Client: What is the target, and where does the binder sit on it?

Consultant: It is a thioredoxin family protein from Mycoplasma. The binder, a nanobody, is modelled against a tryptophan, nearby loop backbone and a patch of charged side chains.

Client: The target sequence is: MLKVVKKDDKLDLSGPKNMVLFTATWCGMCSMFKPVVEEFVSKHDEVVVYSVDVDENRELAREYGVTSIPSYYIIENDKMVDSKVGFIPLPQLEKLVLG

The starting nanobody is: EVQLVESGGGVVQPGGSLRLSCAASGFTFSRSNMYWYRQAAGIERELIASILFNGTTKYVDSVKGRFTISRDNSENTMYLQMNSLRAEDTGLYYCTALEVIPPPLLVPLDEYWGQGTLVTVSS

Structure prediction before any mutation:
Amino acid sequence: MLKVVKKDDKLDLSGPKNMVLFTATWCGMCSMFKPVVEEFVSKHDEVVVYSVDVDENRELAREYGVTSIPSYYIIENDKMVDSKVGFIPLPQLEKLVLG
Amino acid sequence: EVQLVESGGGVVQPGGSLRLSCAASGFTFSRSNMYWYRQAAGIERELIASILFNGTTKYVDSVKGRFTISRDNSENTMYLQMNSLRAEDTGLYYCTALEVIPPPLLVPLDEYWGQGTLVTVSS
């Protein structure tokens, strides 16, 4: 499931498989990564992906310490277990999130 | 030294207008996304408008159509034209920035908050 985070949204990271993805509309690499993420969520509906625009969600980006995009954080049961920056193809994303 | 200095606040009646300025120095303004926040008493500060280095603007619903953000890269200054002011717009207004360095490295400048500029809308 892909959720686009809005200002008033509360992130529920208590589930077993979550990814928090930081992105921007002006980011070329983010645009390249978008189809990969869309395919990933279509194949793995047990994973919740939160898409966070860094220009609309400055506080959340600051909380995670985001200094490069795309960046994404793997969180299981409210605990960060991994993270990555930059484009990766679908098989690598599957390995990162699903293990 | 990075500085962000807000000005232009004041006391106005409902329906009035104000123009805020954010004077910036110490970073590459033309390569930076710029943001306006406001903070009402007892409430967390909220992002209300942004203008990206490419000129793209965005507004929260509560100010859309009433506020216009703009920038002048030659003067290193961002502006917020506030029209049709309402009591709910009362608060302290701050500006901040995100410097974007290729490849996109994001340098948040939020630690350089100024004093803000106070806007009071009262009848």
């Amino acid at each position: 499931m892909l959720k686009v985070v809005k200002k008033d949204d509360k992130l529920d990271l208590s589930g077993p498989k979550n990814m928090v993805l930081f992105t921007a509309t002006w980011c070329g690499m983010c645009s390249m990564f978008k189809p990969v993420v869309e395919e990933f969520v279509s194949k793995h509906d047990e994973v919740v992906v939160y898409s966070v625009d860094v220009d609309e969600n400055r506080e959340l980006a600051r909380e995670y310490g985001v200094t490069s995009i795309p960046s994404y954080y793997i969180i299981e049961n409210d605990k960060m277990v991994d993270s990555k920056v930059g484009f990766i193809p679908l098989p690598q994303l599957e390995k990162l999130v699903l293990g | 030294e990075v500085q962000l200095v807000e000005s232009g606040g004041g006391v106005v009646q409902p329906g009035g207008s104000l123009r805020l300025s954010c004077a910036a120095s110490g970073f590459t303004f033309s390569r930076s996304n710029m943001y306006w926040y406001r903070q009402a008493a007892g409430i967390e500060r909220e992002l209300i408008a942004s203008i990206l280095f490419n000129g793209t603007t965005k507004y929260v619903d509560s100010v859309k159509g009433r506020f216009t953000i703009s920038r002048d890269n030659s003067e290193n200054t961002m502006y917020l034209q506030m029209n049709s002011l309402r009591a709910e717009d009362t608060g302290l207004y701050y500006c901040t920035a995100l410097e974007v360095i290729p490849p996109p490295l994001l340098v948040p400048l939020d630690e350089y908050w100024g004093q803000g500029t106070l806007v009071t809308v009262s009848s």

Consultant: Numbering is sequential along each chain, not by an antibody scheme. Every structure and binding outcome here is computed rather than measured.

Client: The binder's Val100, in CDR3, rests on target Trp26. Gain, loss or no change from Val100 to Ile?

Consultant: A predicted gain. Ile100 keeps that contact, and its extra carbon may fit the ring better. Elsewhere, binder Tyr37 gains a hydrogen bond to target Arg58, while binder Leu47 and Leu98 lose packing. This becomes the working design.

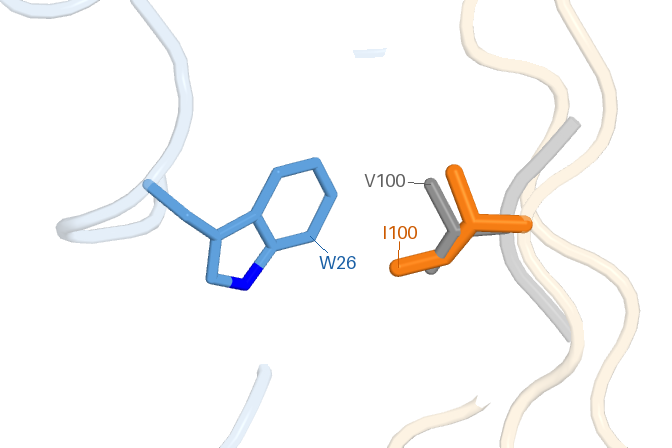
Val100 to Ile beside target Trp26, with the old side chain gray, the new one orange and target residues blue. Throughout, dashed lines are the polar contacts of just the one model drawn; the description keeps to bonds found in a majority of the models.

Client: Phe53, in CDR2, also lies against target Trp26. Does Phe53 to Gly give better affinity than the working design has?

Consultant: No, far poorer predicted affinity, with no reliable pose. Removing the ring probably costs important packing.

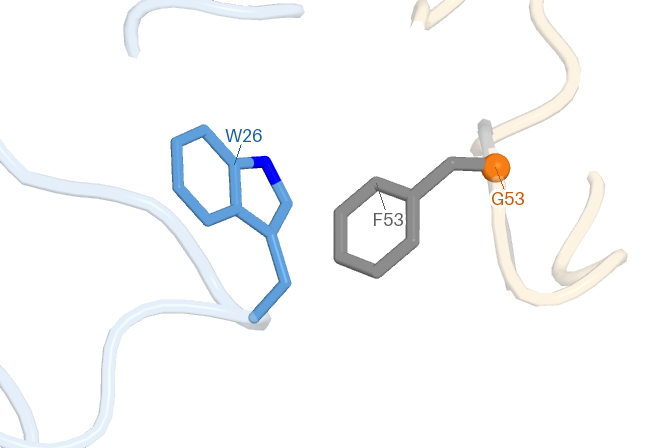
Phe53 to Gly beside target Trp26.

Client: Next to Phe53, binder Asn54 grazes target Trp26, while Leu105 rests on target Thr67. After Phe53 to Pro, Asn54 to Thr and Leu105 to Asp, does the binder attach better?

Consultant: No, it is predicted to attach far less well, and cannot be placed confidently. Losing the ring again is a plausible cause, though the edits cannot be separated.

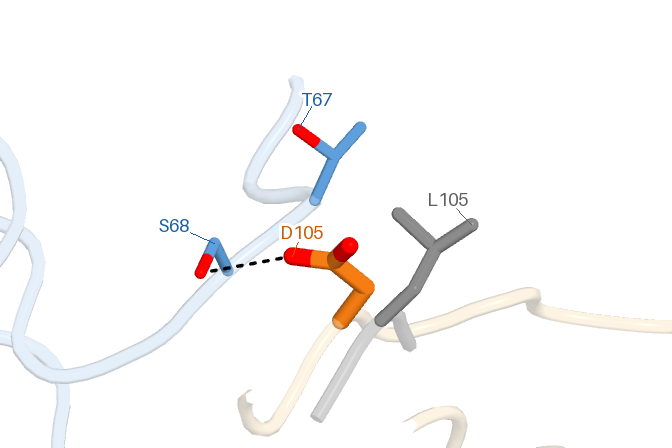
Leu105 to Asp near target Thr67 and Ser68.

Client: Pro108 only brushes target Arg58. Tell me plainly whether Pro108 to Arg helps or harms.

Consultant: It harms predicted binding. The pose shifts, leaving Arg108 skimming target Thr67 and Ser68. Despite new contacts elsewhere, binder Leu106 loses its packing on target Trp26 and its backbone hydrogen bond to Thr67, which may explain the drop.

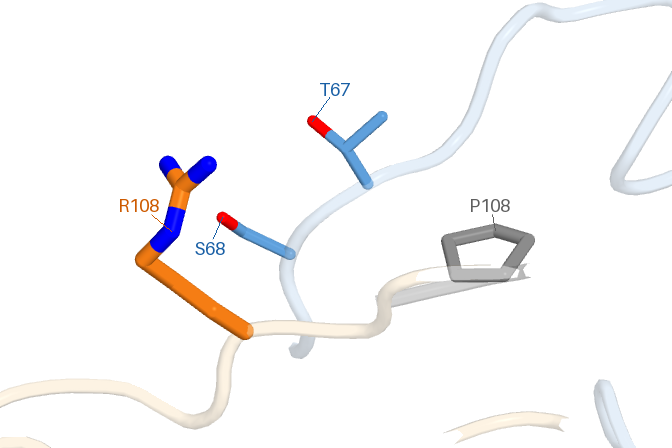
Pro108 to Arg near target Thr67 and Ser68, with the old binder laid onto the new pose.

Client: Asn33 hydrogen-bonds to target Asp55, and Leu106 contacts target Trp26, Thr67 and Ile69. Gain, loss or no change from Asn33 to Val, Leu106 to Tyr and Pro108 to Trp?

Consultant: A large predicted loss, without a trustworthy pose. Crowding by the aromatics or the missing polar group could each contribute.

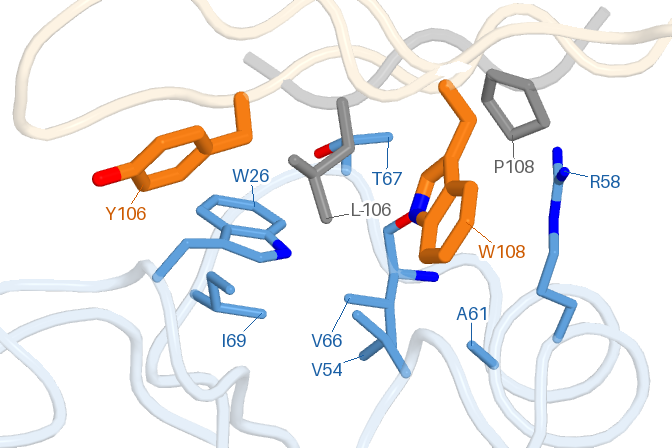
Leu106 to Tyr and Pro108 to Trp, with target residues including Trp26, Arg58, Thr67 and Ile69.

Client: Leu52 leans on target Asp55, and Asp110 forms salt bridges with target Arg58 and Arg62. Do Leu52 to Arg, Pro108 to Tyr and Asp110 to Gln improve affinity?

Consultant: No, expected affinity is much poorer, and the placement is uncertain. Neutral glutamine cannot form those salt bridges, but the other edits may share the blame.

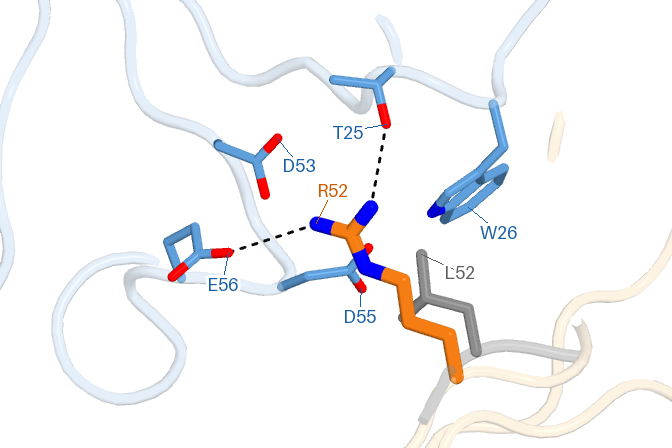
Leu52 to Arg, with target residues including Trp26, Asp55 and Glu56.

Client: Leu98 lightly touches target Asp55 and Arg58. After Leu98 to Asn, together with Asn33 to Pro and Leu105 to Trp, does the binder attach better?

Consultant: No, far less well in the prediction, and no dependable pose emerges. Proline cannot supply asparagine's hydrogen bond, which is one possible cause among several.

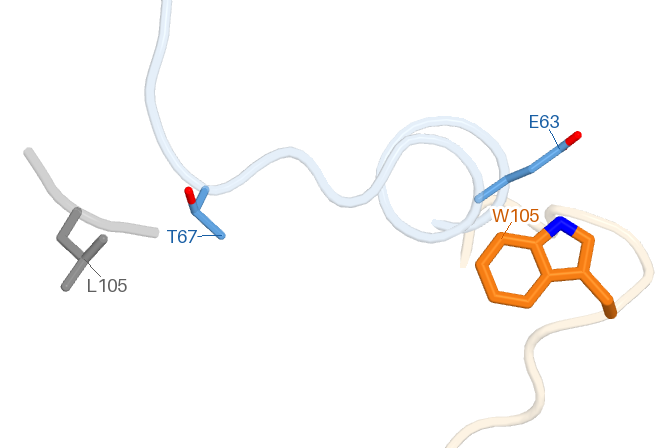
Leu105 to Trp near target Glu63 and Thr67, with the variant laid onto the earlier pose.

Client: Pro103 has no steady contact, while Leu106 still holds target Trp26, Thr67 and Ile69. Do Pro103 to Leu, Leu106 to Gly and Pro108 to Arg help or harm?

Consultant: They help predicted binding greatly, and this becomes the working design. The new residues make only glancing contacts, but the pose shifts. Binder Leu105, Val107 and Leu109 now make backbone hydrogen bonds with target Phe87, Ile69 and Thr67, respectively. Binder Asp110 loses its salt bridge to target Arg58, and binder Glu111 pairs with that arginine and Arg62.

Removing two prolines and adding a flexible glycine may let CDR3 settle along the target's backbone. No single edit earns the credit, and Pro108 to Arg alone is unfavorable.

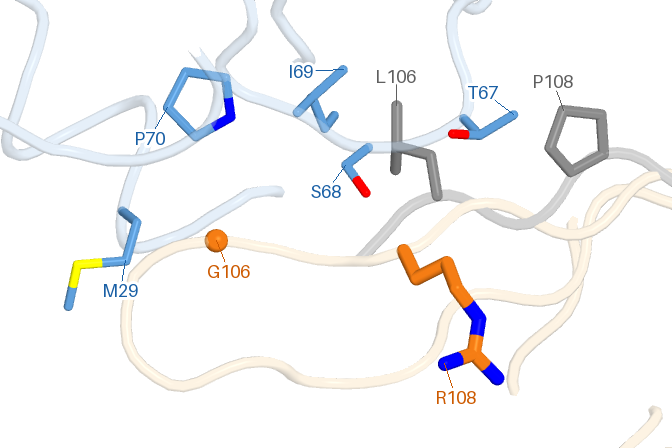
Leu106 to Gly and Pro108 to Arg near target Met29 and Thr67 through Pro70, with the old binder laid onto the new pose.

Client: Pro104 now just reaches target Met29. Gain, loss or no change from Pro104 to Val?

Consultant: No real change is predicted. Valine makes the same faint contact, suggesting a peripheral position. The working design keeps proline.

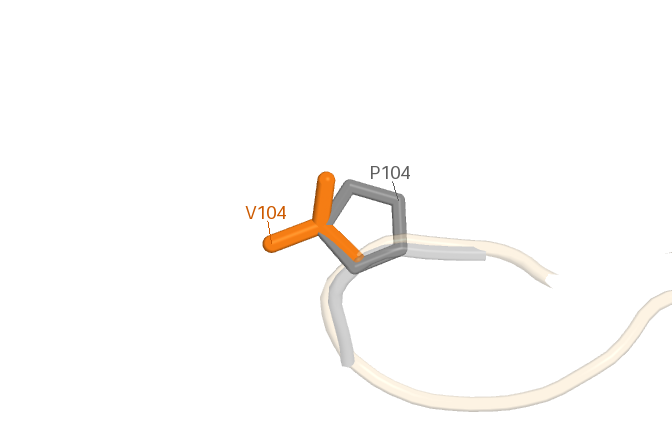
Pro104 to Val, with no target residue close enough to draw.

Client: Leu105 lies against target Gly86 and Phe87. Does Leu105 to Gly give better affinity?

Consultant: No, poorer computed affinity. The backbone bond to target Phe87 survives but the packing goes, so the side chain appears to matter in itself.

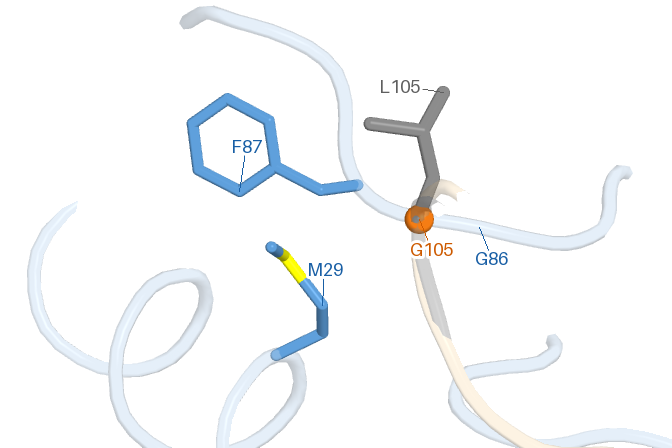
Leu105 to Gly near target Met29, Gly86 and Phe87.

Client: Asn33, in CDR1, still bonds to target Asp55. After Asn33 to His, does the binder attach better?

Consultant: No, it is expected to attach less well. His33 instead packs against and hydrogen-bonds to target Trp26. Binder Tyr35, Leu52 and Lys58 lose contacts with target Asp55 and Glu56, so the larger ring may unsettle that patch.

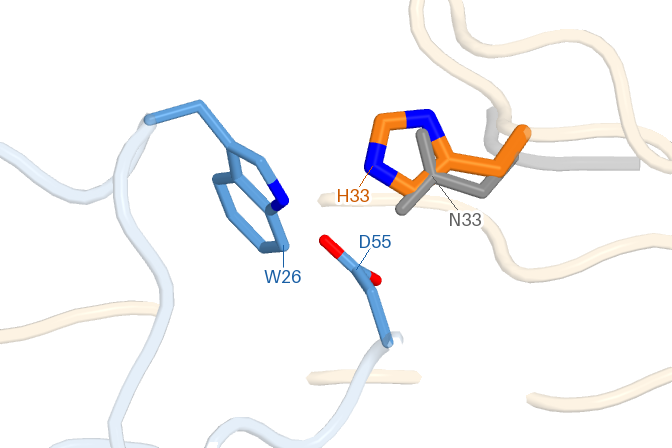
Asn33 to His near target Trp26 and Asp55.

Client: Leu109 nestles against target Trp26 and Ile69. Does Leu109 to Ile, with Asn33 to Asp and Leu105 to Trp, help or harm?

Consultant: The combination harms modelled binding. Asp33 bonds to target Trp26 but puts negative charge near target Asp55. Trp105 moves to target Ser68 and Val85, losing its backbone bond. Ile109 keeps its own but packs against target Val54 and Thr67 instead. Both repulsion and displaced packing could contribute.

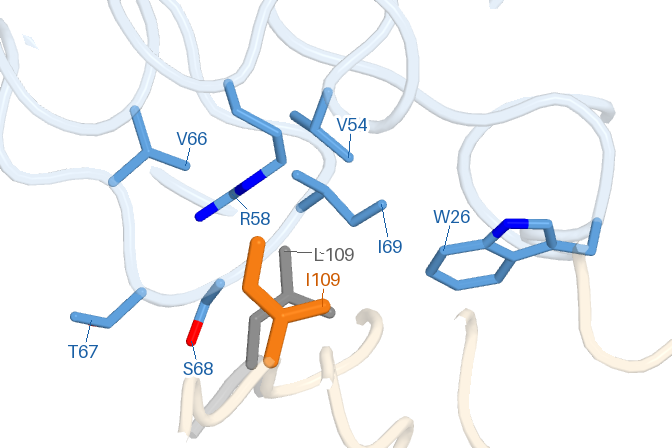
Leu109 to Ile, with target residues including Trp26, Val54, Thr67 and Ile69.

Client: The binder's Lys58 forms a salt bridge with target Glu56. Gain, loss or no change from Lys58 to His?

Consultant: Essentially no predicted change. His58 has no stable contact, so the bridge seems dispensable, perhaps because water competes for those charges. Lysine stays.

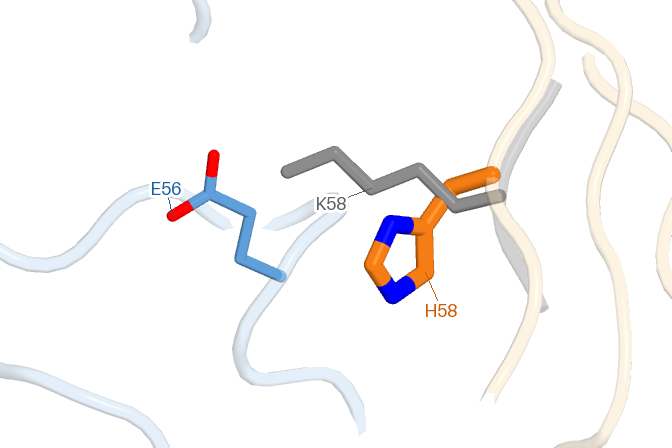
Lys58 to His beside target Glu56.

Client: Phe53, Ile100 and Leu109 all touch target Trp26. Do Phe53 to Lys, Ile100 to Met and Leu109 to Gln improve affinity?

Consultant: No, predicted affinity is far poorer, with no convincing pose. Together they probably disrupt the hydrophobic cover over the tryptophan.

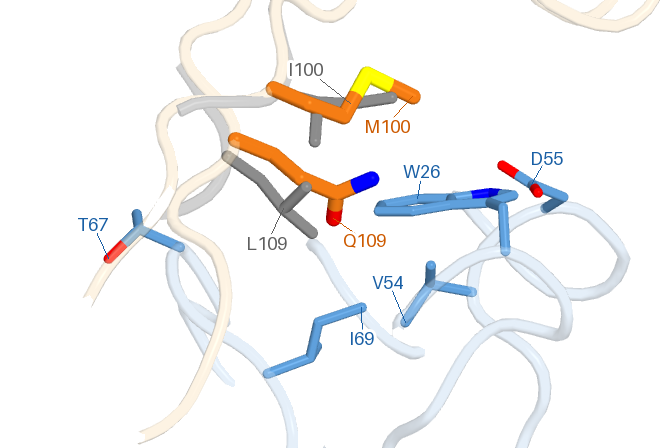
Leu109 to Gln and Ile100 to Met, with target residues including Trp26 and Ile69.

Client: With only Leu109 to Lys, at that contact with target Trp26 and Ile69, does the binder attach better?

Consultant: No, it is modelled to attach far less well and has no reliable placement. Burying a charge among nonpolar groups is the likely cost.

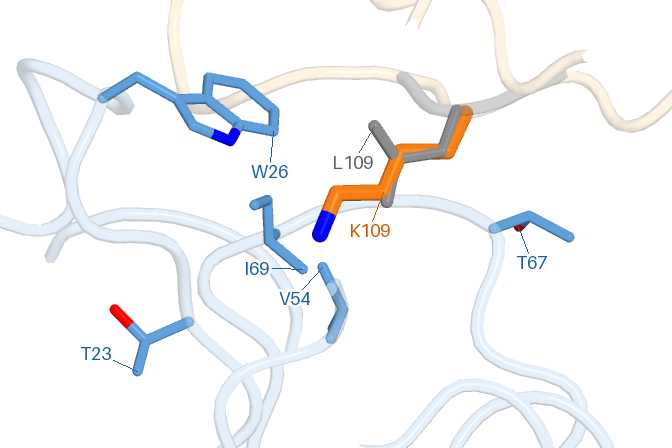
Leu109 to Lys near target Trp26, Val54 and Ile69, with the variant laid onto the earlier pose.

Client: Back at the partner of target Asp55, does Asn33 to Phe help or harm?

Consultant: It harms predicted binding. Phe33 trades the hydrogen bond for packing on target Trp26, which binder Phe53 loses. Binder Tyr35 and Leu52 also lose contacts with target Asp55. As with histidine, a ring here seems to displace its neighbors.

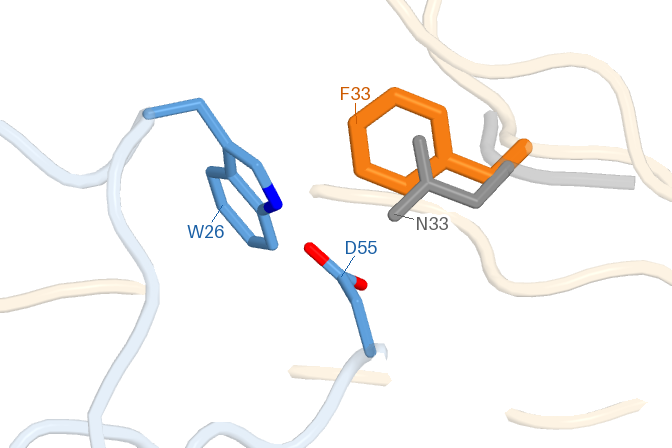
Asn33 to Phe near target Trp26 and Asp55.

Client: Tyr35 bonds to target Asp55 and, like Leu98, rests on target Arg58. Gly106 skims target Met29, Ile69 and Pro70. Gain, loss or no change from Tyr35 to Glu, Leu98 to Asp and Gly106 to Tyr?

Consultant: About no change in computed binding. Both acids form salt bridges with target Arg58, Glu35 also reaches target Arg62, and Tyr106 meets target Ser68 and Val85. However, binder Asn33 loses its hydrogen bond, and Leu105 and Val107 lose some packing. The effects may cancel, and the edits are not kept.

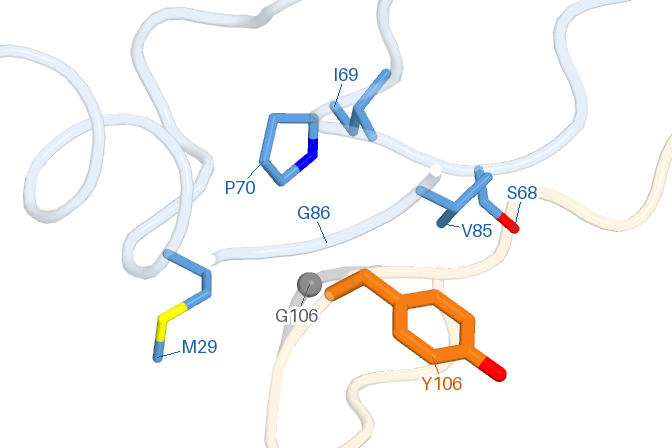
Gly106 to Tyr, with target residues including Met29, Ser68 and Val85.

Client: Phe53 still lies on target Trp26. Does Phe53 to Leu give better affinity?

Consultant: No, poorer predicted affinity. Leu53 makes no lasting contact, suggesting that hydrophobicity is not enough without the ring's reach and flat face.

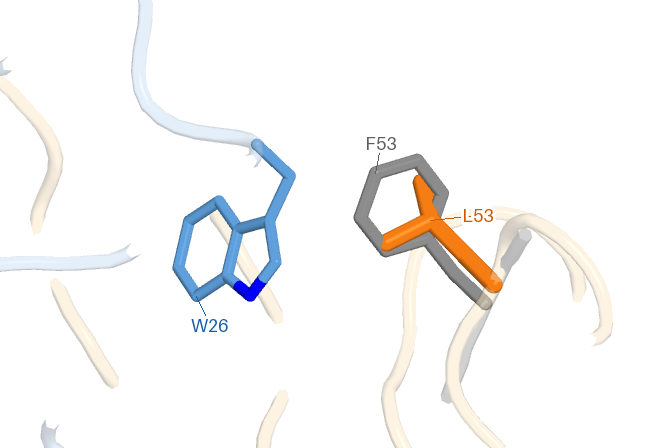
Phe53 to Leu beside target Trp26.

Client: Ile100 sits against that same tryptophan. After Ile100 to Tyr, does the binder attach better?

Consultant: No, this variant is predicted to attach less well. Tyr100 keeps the contact, but binder Leu105 leaves target Gly86, and binder Val107 trades packing on target Ile69 for Cys27. The added bulk may nudge CDR3 out of place.

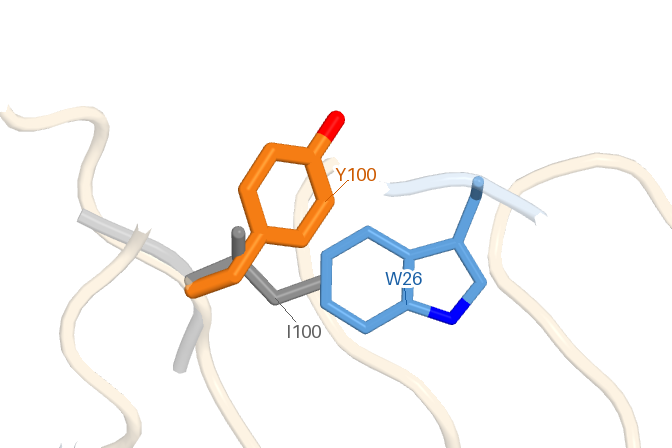
Ile100 to Tyr beside target Trp26.

Client: Which design is best overall?

Consultant: The one carrying Val100 to Ile, Pro103 to Leu, Leu106 to Gly and Pro108 to Arg. It is predicted to bind far better than the start, with moderate confidence in its interface.

Its sequence is: EVQLVESGGGVVQPGGSLRLSCAASGFTFSRSNMYWYRQAAGIERELIASILFNGTTKYVDSVKGRFTISRDNSENTMYLQMNSLRAEDTGLYYCTALEIIPLPLGVRLDEYWGQGTLVTVSS

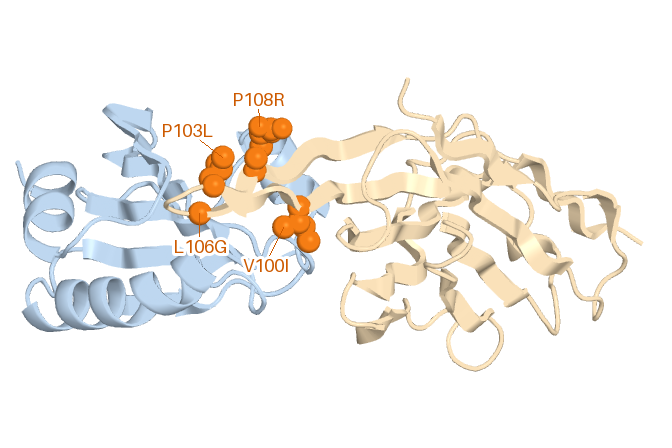
The final complex, with the target pale blue, the binder pale orange and side chains that differ from the start as orange spheres.

Client: What does this target want from a binder?

Consultant: The predictions favor a hydrophobic cluster around target Trp26, made of the binder's aromatic Phe53 and aliphatic Ile100, Val107 and Leu109. They favor a CDR3 able to pair with the target's backbone at Thr67, Ile69 and Phe87, with binder Leu105 adding packing. At the charged patch, they favor the binder's small, neutral Asn33 facing target Asp55, and the best model sets an acid, binder Glu111, against target Arg58 and Arg62.

Binder positions 58 and 104 look more tolerant. The predictions argue against rings at 33, a bulky tyrosine at 100, losing the ring at 53, stripping the side chain from 105 and, especially, putting a positive charge at 109.